Engineer: The most distinctive feature of this site is a tryptophan on a target helix, a broad aromatic surface beside polar neighbours. Which protein is it, and what are we starting from?

Analyst: The target is the ribonuclease VapC from Pseudomonadota, the toxin half of a toxin-antitoxin pair. The binder is a minibinder whose two helices both face the target.

Target sequence: MRVVDSSAWIEWLTQGPAADRLQGEMPARTECIVPTIVQLELAKWLERERDEEAVDSFFAYTATCIIAPLDTALARRAAEISAKHKLALADAIIYATAELHNADVLTLDAHFKDLDRVVYFSREQ

Starting binder sequence: QISFTKSEARRLFFIFIALALAIDEAKAAREESGESEDDDEEEELSSLLDFVDKLLMIAFRLLILQ

Co-folded model of the target and the binder:
């Protein structure tokens, strides 16, 4: 079970410098947990940098994954994680989602780098 | 040298979505019915799903890159 952070989605989808290394780490869709905050961030990024069809495709693909909405229990836990680890709200929600599902976080965001449950990739080797 | 138009990539993408979901449903139905899980049919369904999922991911990336 793995949560793919927005930075990892973007890097993998755009064939960025780390995309080849990410390929082996991308989870199967039935093991991919998708926080709805990641869908929001990708929808904004894809609408800006691509088009509405790219947004539709991302939502269609992630609909075959495990969707994790921000509910009350997750919101409470994310608030604790944000304070404890000094994470921005979106990152805290992503981390809390992984914790709740006993999953790790695949990311290129250095704010996660030293946390438990994290598989971190730098864009630079 | 295979090149896909955006329309062709989109058609393949949704075909693979539908096929992957159908295989998911077939596997779930076999488990619910309590049929033997050591049959060659279960191994064939799992292998087919793995193949379809790989094609799905390829089609998905092609749509985004274009």
């Amino acid at each position: 079970m793995r949560v793919v952070d927005s930075s990892a989605w973007i890097e993998w989808l755009t064939q960025g410098p780390a995309a080849d290394r990410l390929q082996g780490e991308m989870p199967a869709r039935t093991e991919c947990i998708v926080p709805t905050i990641v869908q929001l961030e990708l929808a904004k990024w894809l609408e800006r940098e691509r088009d509405e069809e790219a947004v539709d495709s991302f939502f269609a693909y992630t609909a075959t994954c495990i969707i994790a909405p921000l509910d009350t229990a997750l919101a409470r836990r994310a608030a604790e994680i944000s304070a404890k680890h000094k994470l921005a709200l979106a990152d805290a929600i992503i981390y809390a989602t992984a914790e709740l599902h006993n999953a790790d976080v695949l990311t290129l965001d250095a704010h996660f780098k030293d946390l438990d449950r994290v598989v971190y990739f730098s864009r630079e080797q | 040298q295979i090149s896909f138009t955006k329309s062709e990539a989109r058609r393949l993408f949704f075909i693979f979505i539908a096929l992957a979901l159908a295989i998911d449903e077939a596997k779930a139905a076999r488990e619910e019915s309590g049929e033997s899980e050591d049959d060659d049919e279960e191994e064939e369904l799992s292998s087919l799903l793995d193949f379809v999922d790989k094609l799905l991911m390829i089609a998905f990336r092609l749509l985004i890159l274009q």

Engineer: So the tryptophan is the target's W12. What else is around it?

Analyst: The target's L13, L46, A54, S57, A60, Y61 and T64 give a largely nonpolar helical surface. Charge sits around it: D51 and E53 are acidic, R29 and R50 basic. The starting binder's F60 reaches W12, L13, S57, F58 and Y61 from the middle of helix 2. Everything here, structures and rankings alike, is a prediction model's opinion of the interface; none of it is a laboratory measurement.

Engineer: Start at W12. The binder's R61, on helix 2, packs against W12 and Q15, and its side chain hydrogen-bonds to W12's backbone and to Q23. Does R61E improve binding to the target?

Analyst: No, the predicted binding gets worse, so the starting design stays as the reference. The model doesn't settle on a reliable placement for E61. Glutamate reverses the charge and is shorter, which probably costs the contacts the arginine made.

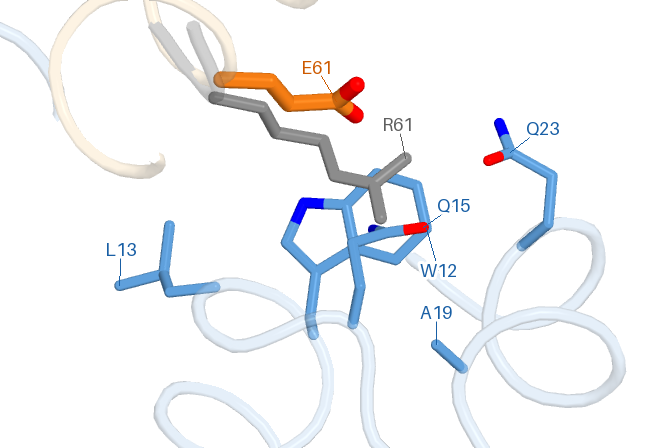
Close-up of R61E, with the old side chain in gray, the new one in orange and the target's W12, L13, Q15 and Q23 among the residues in blue. Here and below, any dashes link polar atoms that lie close in one sampled model; the discussion ignores those that don't recur across predictions.

Engineer: Now helix 1, where the binder's I17 packs against the target's T64. How should the I17T variant be ranked against the reference?

Analyst: Below it, by the model's estimate, and the reference is unchanged. T17 keeps only a marginal contact with T64. Elsewhere, K6 no longer packs against E53, F14 loses A60, and I64 loses its backbone hydrogen bond to R50. Threonine is smaller and more polar than isoleucine, so it likely fills this nonpolar spot less well.

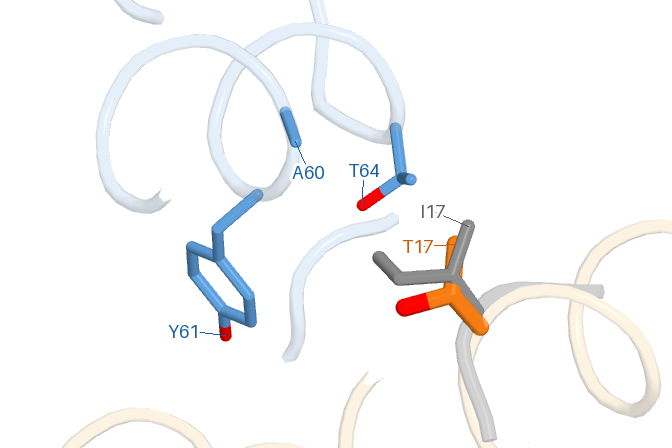
Close-up of I17T beside the target's A60, Y61 and T64.

Engineer: Next, two substitutions together: F13Y + I64W. F13, on helix 1, packs on S57, A60 and Y61. I64, on helix 2, packs on L13, L46 and A54, and its backbone hydrogen-bonds to R50. Tell me whether the pair leaves the binder better or worse than the reference.

Analyst: Worse, as predicted, and the reference stands. Neither new side chain has a placement the model is sure of, so the contacts don't explain the loss. Nor can it be divided between the two substitutions. Tryptophan's extra bulk at 64 may be hard to fit, but that is only a possibility.

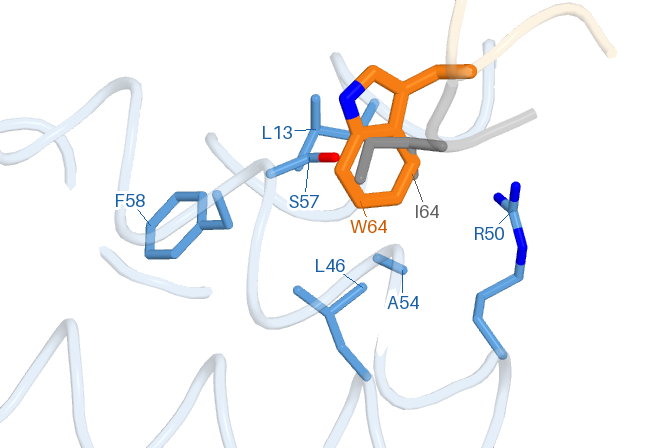
Close-up of I64W, from the F13Y + I64W variant, with the target's L13, L46, R50 and A54 among the residues drawn.

Engineer: The binder's D53, on helix 2, packs on the target's R29 and forms a salt bridge with it. Would D53K make the binder better?

Analyst: Probably not; it is predicted to be far worse, and the reference doesn't change. The model offers no dependable position for K53. The likely reason is charge: lysine swaps an attraction to R29 for a repulsion.

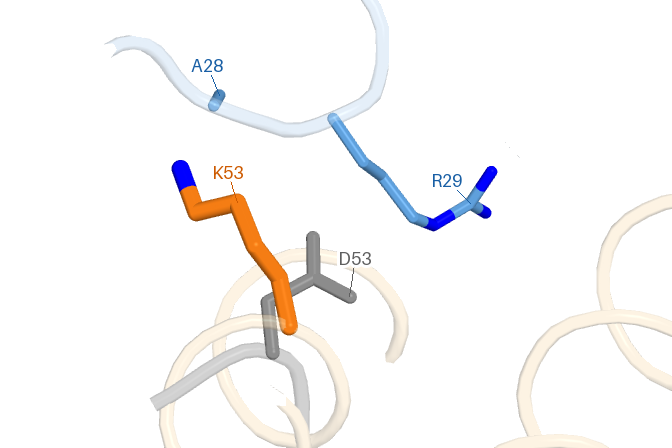
Close-up of D53K near the target's A28 and R29.

Engineer: Back on helix 1, F14 packs on the target's A60. How does the F14Y variant stack up against the reference?

Analyst: Ahead of it, according to the prediction, so F14Y is carried forward and becomes the new reference. Y14 still packs on A60, and the binder's R10 now packs on E53. The direct contact hardly differs, so the gain isn't really explained. Tyrosine keeps the aromatic ring while adding a polar group, which may suit an edge position better.

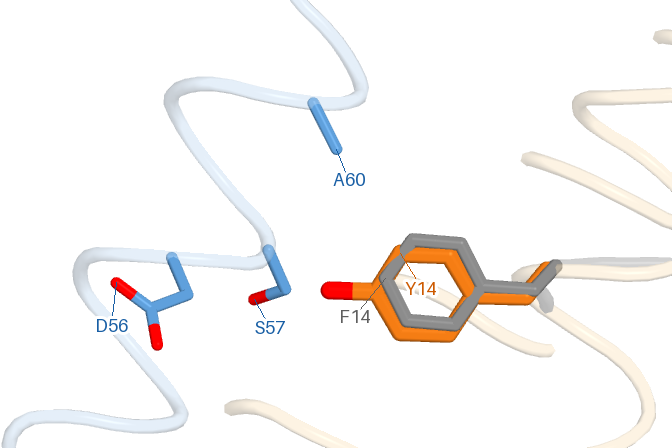
Close-up of F14Y with the target's D56, S57 and A60.

Engineer: With Y14 in place, take R61E + I64S. R61 packs on W12 and hydrogen-bonds to W12's backbone and to Q23. I64 still packs on L13, L46 and A54, with its backbone bonded to R50. How does the variant compare with the reference in affinity?

Analyst: It falls short in the predictions, and the F14Y design remains the reference. E61 still packs on W12 but makes neither hydrogen bond, while S64 has only faint contact with L13 and R50. R10 also loses E53, F60 loses S57, and L65 loses T14. Both replacements are smaller, which probably weakens the packing, but this variant can't say which one matters more.

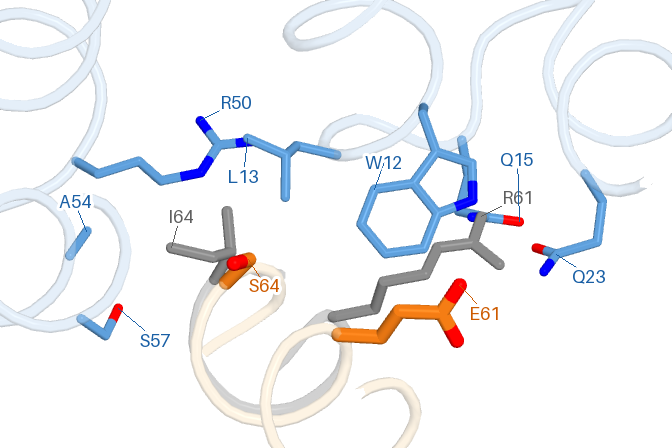
Close-up of R61E + I64S with the target's W12, L13, Q23 and R50 among the residues drawn.

Engineer: The binder's M57, on helix 2, packs on the target's W12 and Y61. Does M57Q improve binding?

Analyst: Yes, on the model's reckoning, and M57Q joins F14Y in the new reference. Q57 packs on the same two residues and adds hydrogen bonds to Q23 and Y61. The backbone hydrogen bond from the binder's A20 to R29 disappears. A polar amide likely fits here because it can bond with polar groups that methionine can't satisfy.

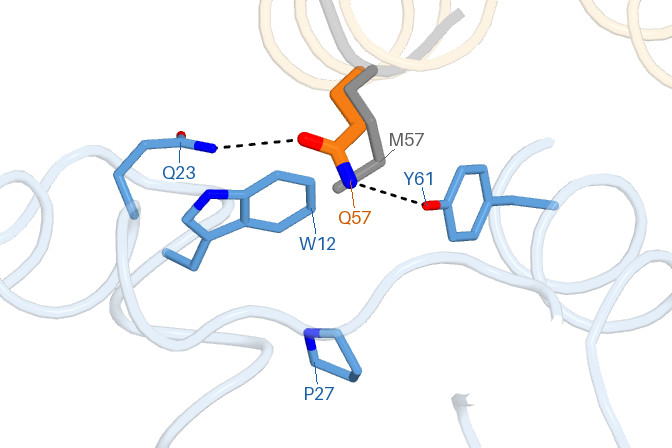
Close-up of M57Q with the target's W12, Q23, P27 and Y61.

Engineer: Position 64 again, this time alone. I64 packs on L13, L46 and A54, and its backbone hydrogen-bonds to R50. Where does the I64S variant rank against the reference?

Analyst: Below it, in the model's view, so the reference keeps I64. S64 packs on L13 only, the backbone bond to R50 is gone, and K6 loses its salt bridge with E53. Serine is small and polar, so it probably leaves a nonpolar pocket underfilled. Here the serine is isolated, with nothing else changed.

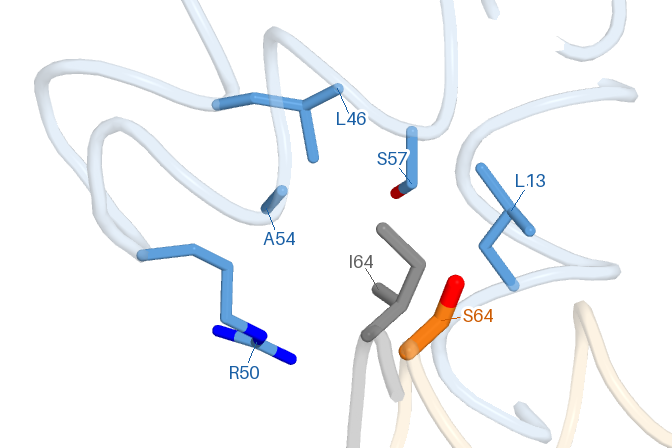
Close-up of I64S with the target's L13, L46, R50, A54 and S57.

Engineer: Then D24Y + Q57W. D24, on helix 1, has a salt bridge with R29. Q57 packs on W12 and Y61 and hydrogen-bonds to Q23 and Y61. Is the binder better or worse with both?

Analyst: Worse, and by a wide margin in the prediction; the reference is kept. Neither Y24 nor W57 gets a trustworthy placement. Tyrosine lacks the negative charge that pairs with R29, and that may contribute, but the two effects can't be separated.

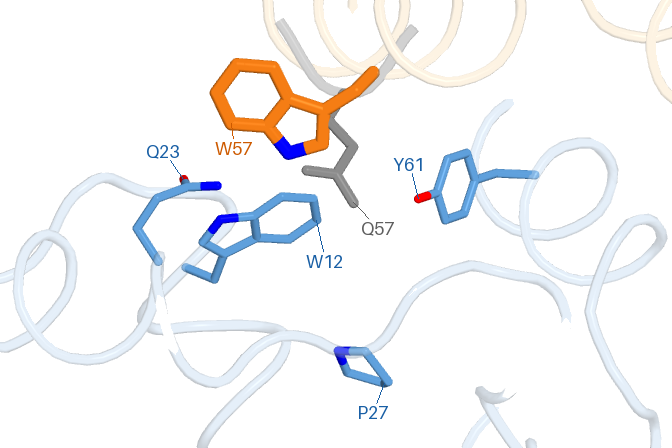
Close-up of Q57W, from the D24Y + Q57W variant, with the target's W12, Q23, P27 and Y61.

Engineer: L21, on helix 1, packs on T64. R61 now packs on W12 and L13, with side-chain hydrogen bonds to W12's backbone and to Q23. Would L21Y + R61E make the binder better?

Analyst: Probably not; the model places it far below the reference, which stays put. Y21 still packs on T64, and E61 still packs on W12 but loses L13 and both hydrogen bonds. L65 picks up L13, while Q57 loses its hydrogen bonds and its packing on Y61. Losing arginine's positive charge and reach likely hurts, though L21Y's share is unknown.

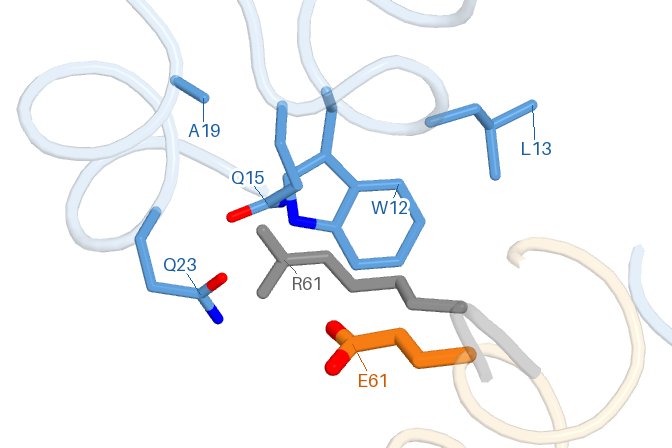
Close-up of R61E, from the L21Y + R61E variant, with the target's W12, L13, Q15 and Q23 among the residues drawn.

Engineer: Consider K6R + R61K, which keeps both positions positively charged. K6, on helix 1, has salt bridges with D51 and E53; R61 has the contacts just described. How does this variant stack up?

Analyst: Ahead of the reference, as modelled, so both substitutions are carried forward. R6 keeps both salt bridges and also packs on E53. K61 packs on W12 and L13 and hydrogen-bonds to Q15 in place of the earlier bonds. L63 gains E53 and S57, while L65 loses Q15. Keeping positive charge at both sites probably helps preserve the interface, but neither substitution can claim the improvement alone.

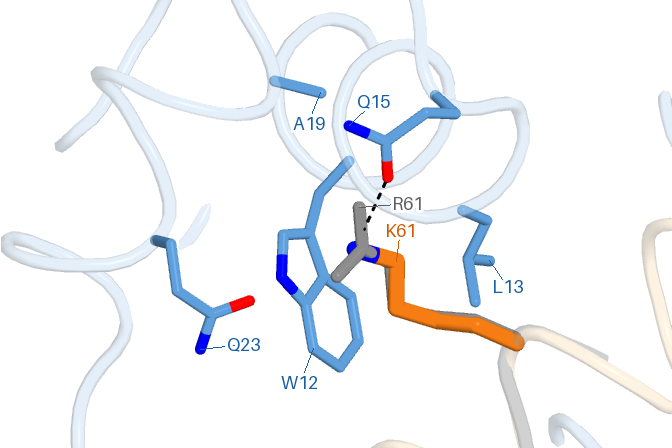
Close-up of R61K, from the K6R + R61K variant, with the target's W12, L13, Q15 and Q23 among the residues drawn.

Engineer: E35 lies in the binder's loop and has no lasting contact with the target. How does E35G compare with the reference in affinity?

Analyst: It matches closely in the prediction, and the reference is left as it is. G35 makes no lasting contact either. With nothing of the target in reach, the side chain there likely matters little to binding.

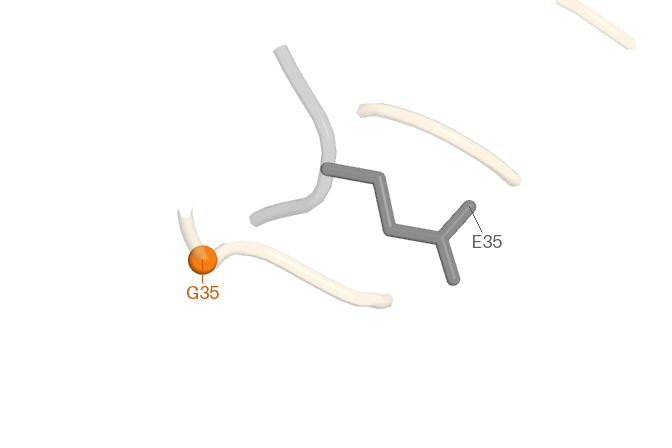
Close-up of E35G, with the old binder laid onto the new pose and no target residue near enough to be drawn.

Engineer: R10, on helix 1, packs on the target's E53 and forms a salt bridge with it. Does R10K improve binding?

Analyst: No, it's predicted to be roughly neutral, so R10 stays in the reference. K10 keeps both the packing and the salt bridge, although L63 loses its contact with E53. Either side chain supplies the positive charge that E53 probably favors.

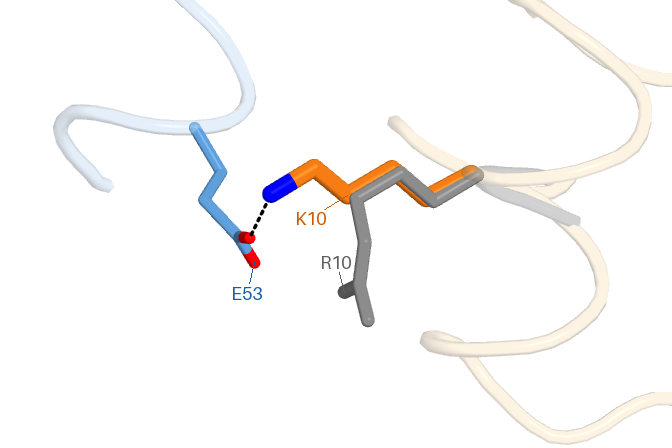
Close-up of R10K with the target's E53.

Engineer: Two on helix 2: L56H + I64E. L56 packs on Y61; I64 packs on L13, L46 and A54 and has the backbone bond to R50. How should this variant be ranked?

Analyst: Far below the reference, the model suggests, and the reference holds. It has no firm placement for H56 or E64. Putting a charged glutamate against nonpolar L13, L46 and A54 is a likely problem, but the share due to L56H is unresolved.

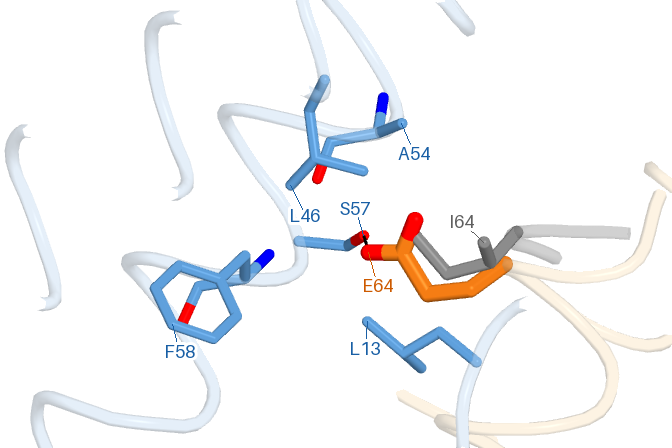
Close-up of I64E, from the L56H + I64E variant, with the target's L13, L46, A54 and F58 among the residues drawn.

Engineer: K61 packs on W12 and L13 and hydrogen-bonds to Q15. Tell me whether K61G leaves the binder better or worse off.

Analyst: Worse, by prediction, and K61 is retained. G61 has no lasting contact with the target. Glycine has no side chain to cover W12 or reach Q15, which is the probable cause.

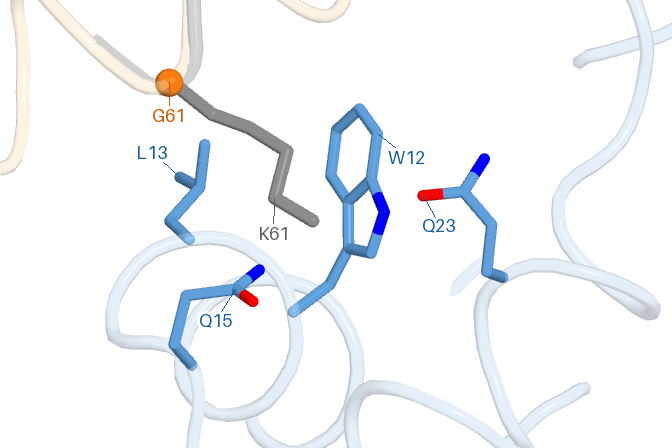
Close-up of K61G with the target's W12, L13, Q15 and Q23.

Engineer: And Q57, which packs on W12 and Y61 and hydrogen-bonds to Q23 and Y61. Would Q57E make the binder better?

Analyst: Probably not; the predicted binding looks unchanged, so Q57 stays. E57 keeps W12 and the hydrogen bond to Q23 but loses Y61. K61 shifts its hydrogen bond from Q15 to Q23. Glutamate is close to glutamine in size and also polar, which likely explains the small effect.

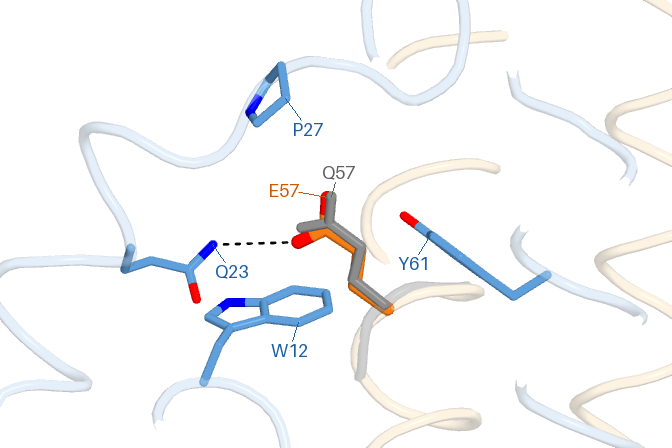
Close-up of Q57E with the target's W12, Q23, P27 and Y61.

Engineer: Which design is best overall, then?

Analyst: The reference that came out of K6R + R61K. It carries K6R, F14Y, M57Q and R61K, and is predicted to bind far better than the starting design, with a confidently modelled interface. Whether it truly binds is unknown.

Final binder sequence: QISFTRSEARRLFYIFIALALAIDEAKAAREESGESEDDDEEEELSSLLDFVDKLLQIAFKLLILQ

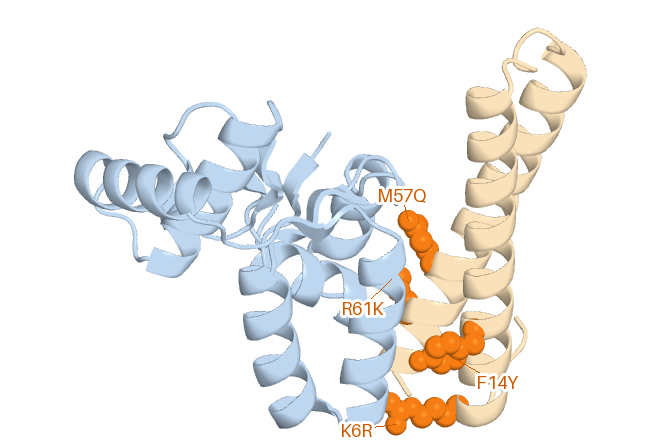
The whole final complex, with the target in pale blue, the binder in pale orange and the side chains that differ from the start as orange spheres.

Engineer: What does this target want from a binder?

Analyst: The predictions favor a nonpolar core with well-matched charges around it. At 64, keep isoleucine against L13, L46 and A54: serine alone is worse, and the variants carrying tryptophan or glutamate there also lose, though each had a partner substitution. At 17, isoleucine is preferred to threonine. F60 spans the center of the site and is untested, so its importance is inferred from its contacts.

At 61, use a long, positively charged side chain over W12. Arginine and lysine both serve, while glutamate and glycine do worse. At 57, a polar side chain that can reach Q23 suits the site: glutamine improves on methionine, and glutamate is about equal to glutamine. At 14, tyrosine is favored over phenylalanine, for reasons the contacts leave open.

For charge, keep an acid at 53 facing R29; lysine there is strongly disfavored. D24 faces R29 too, but its only test was paired with Q57W, so its value is less certain. Positive side chains at 6 and 10 suit the acidic D51 and E53, and at 10 arginine and lysine look interchangeable. The loop at 35 appears free to vary, at least to glycine. Above all, avoid reversing a charge that already has a partner, or putting small or charged side chains into the nonpolar pocket at 64.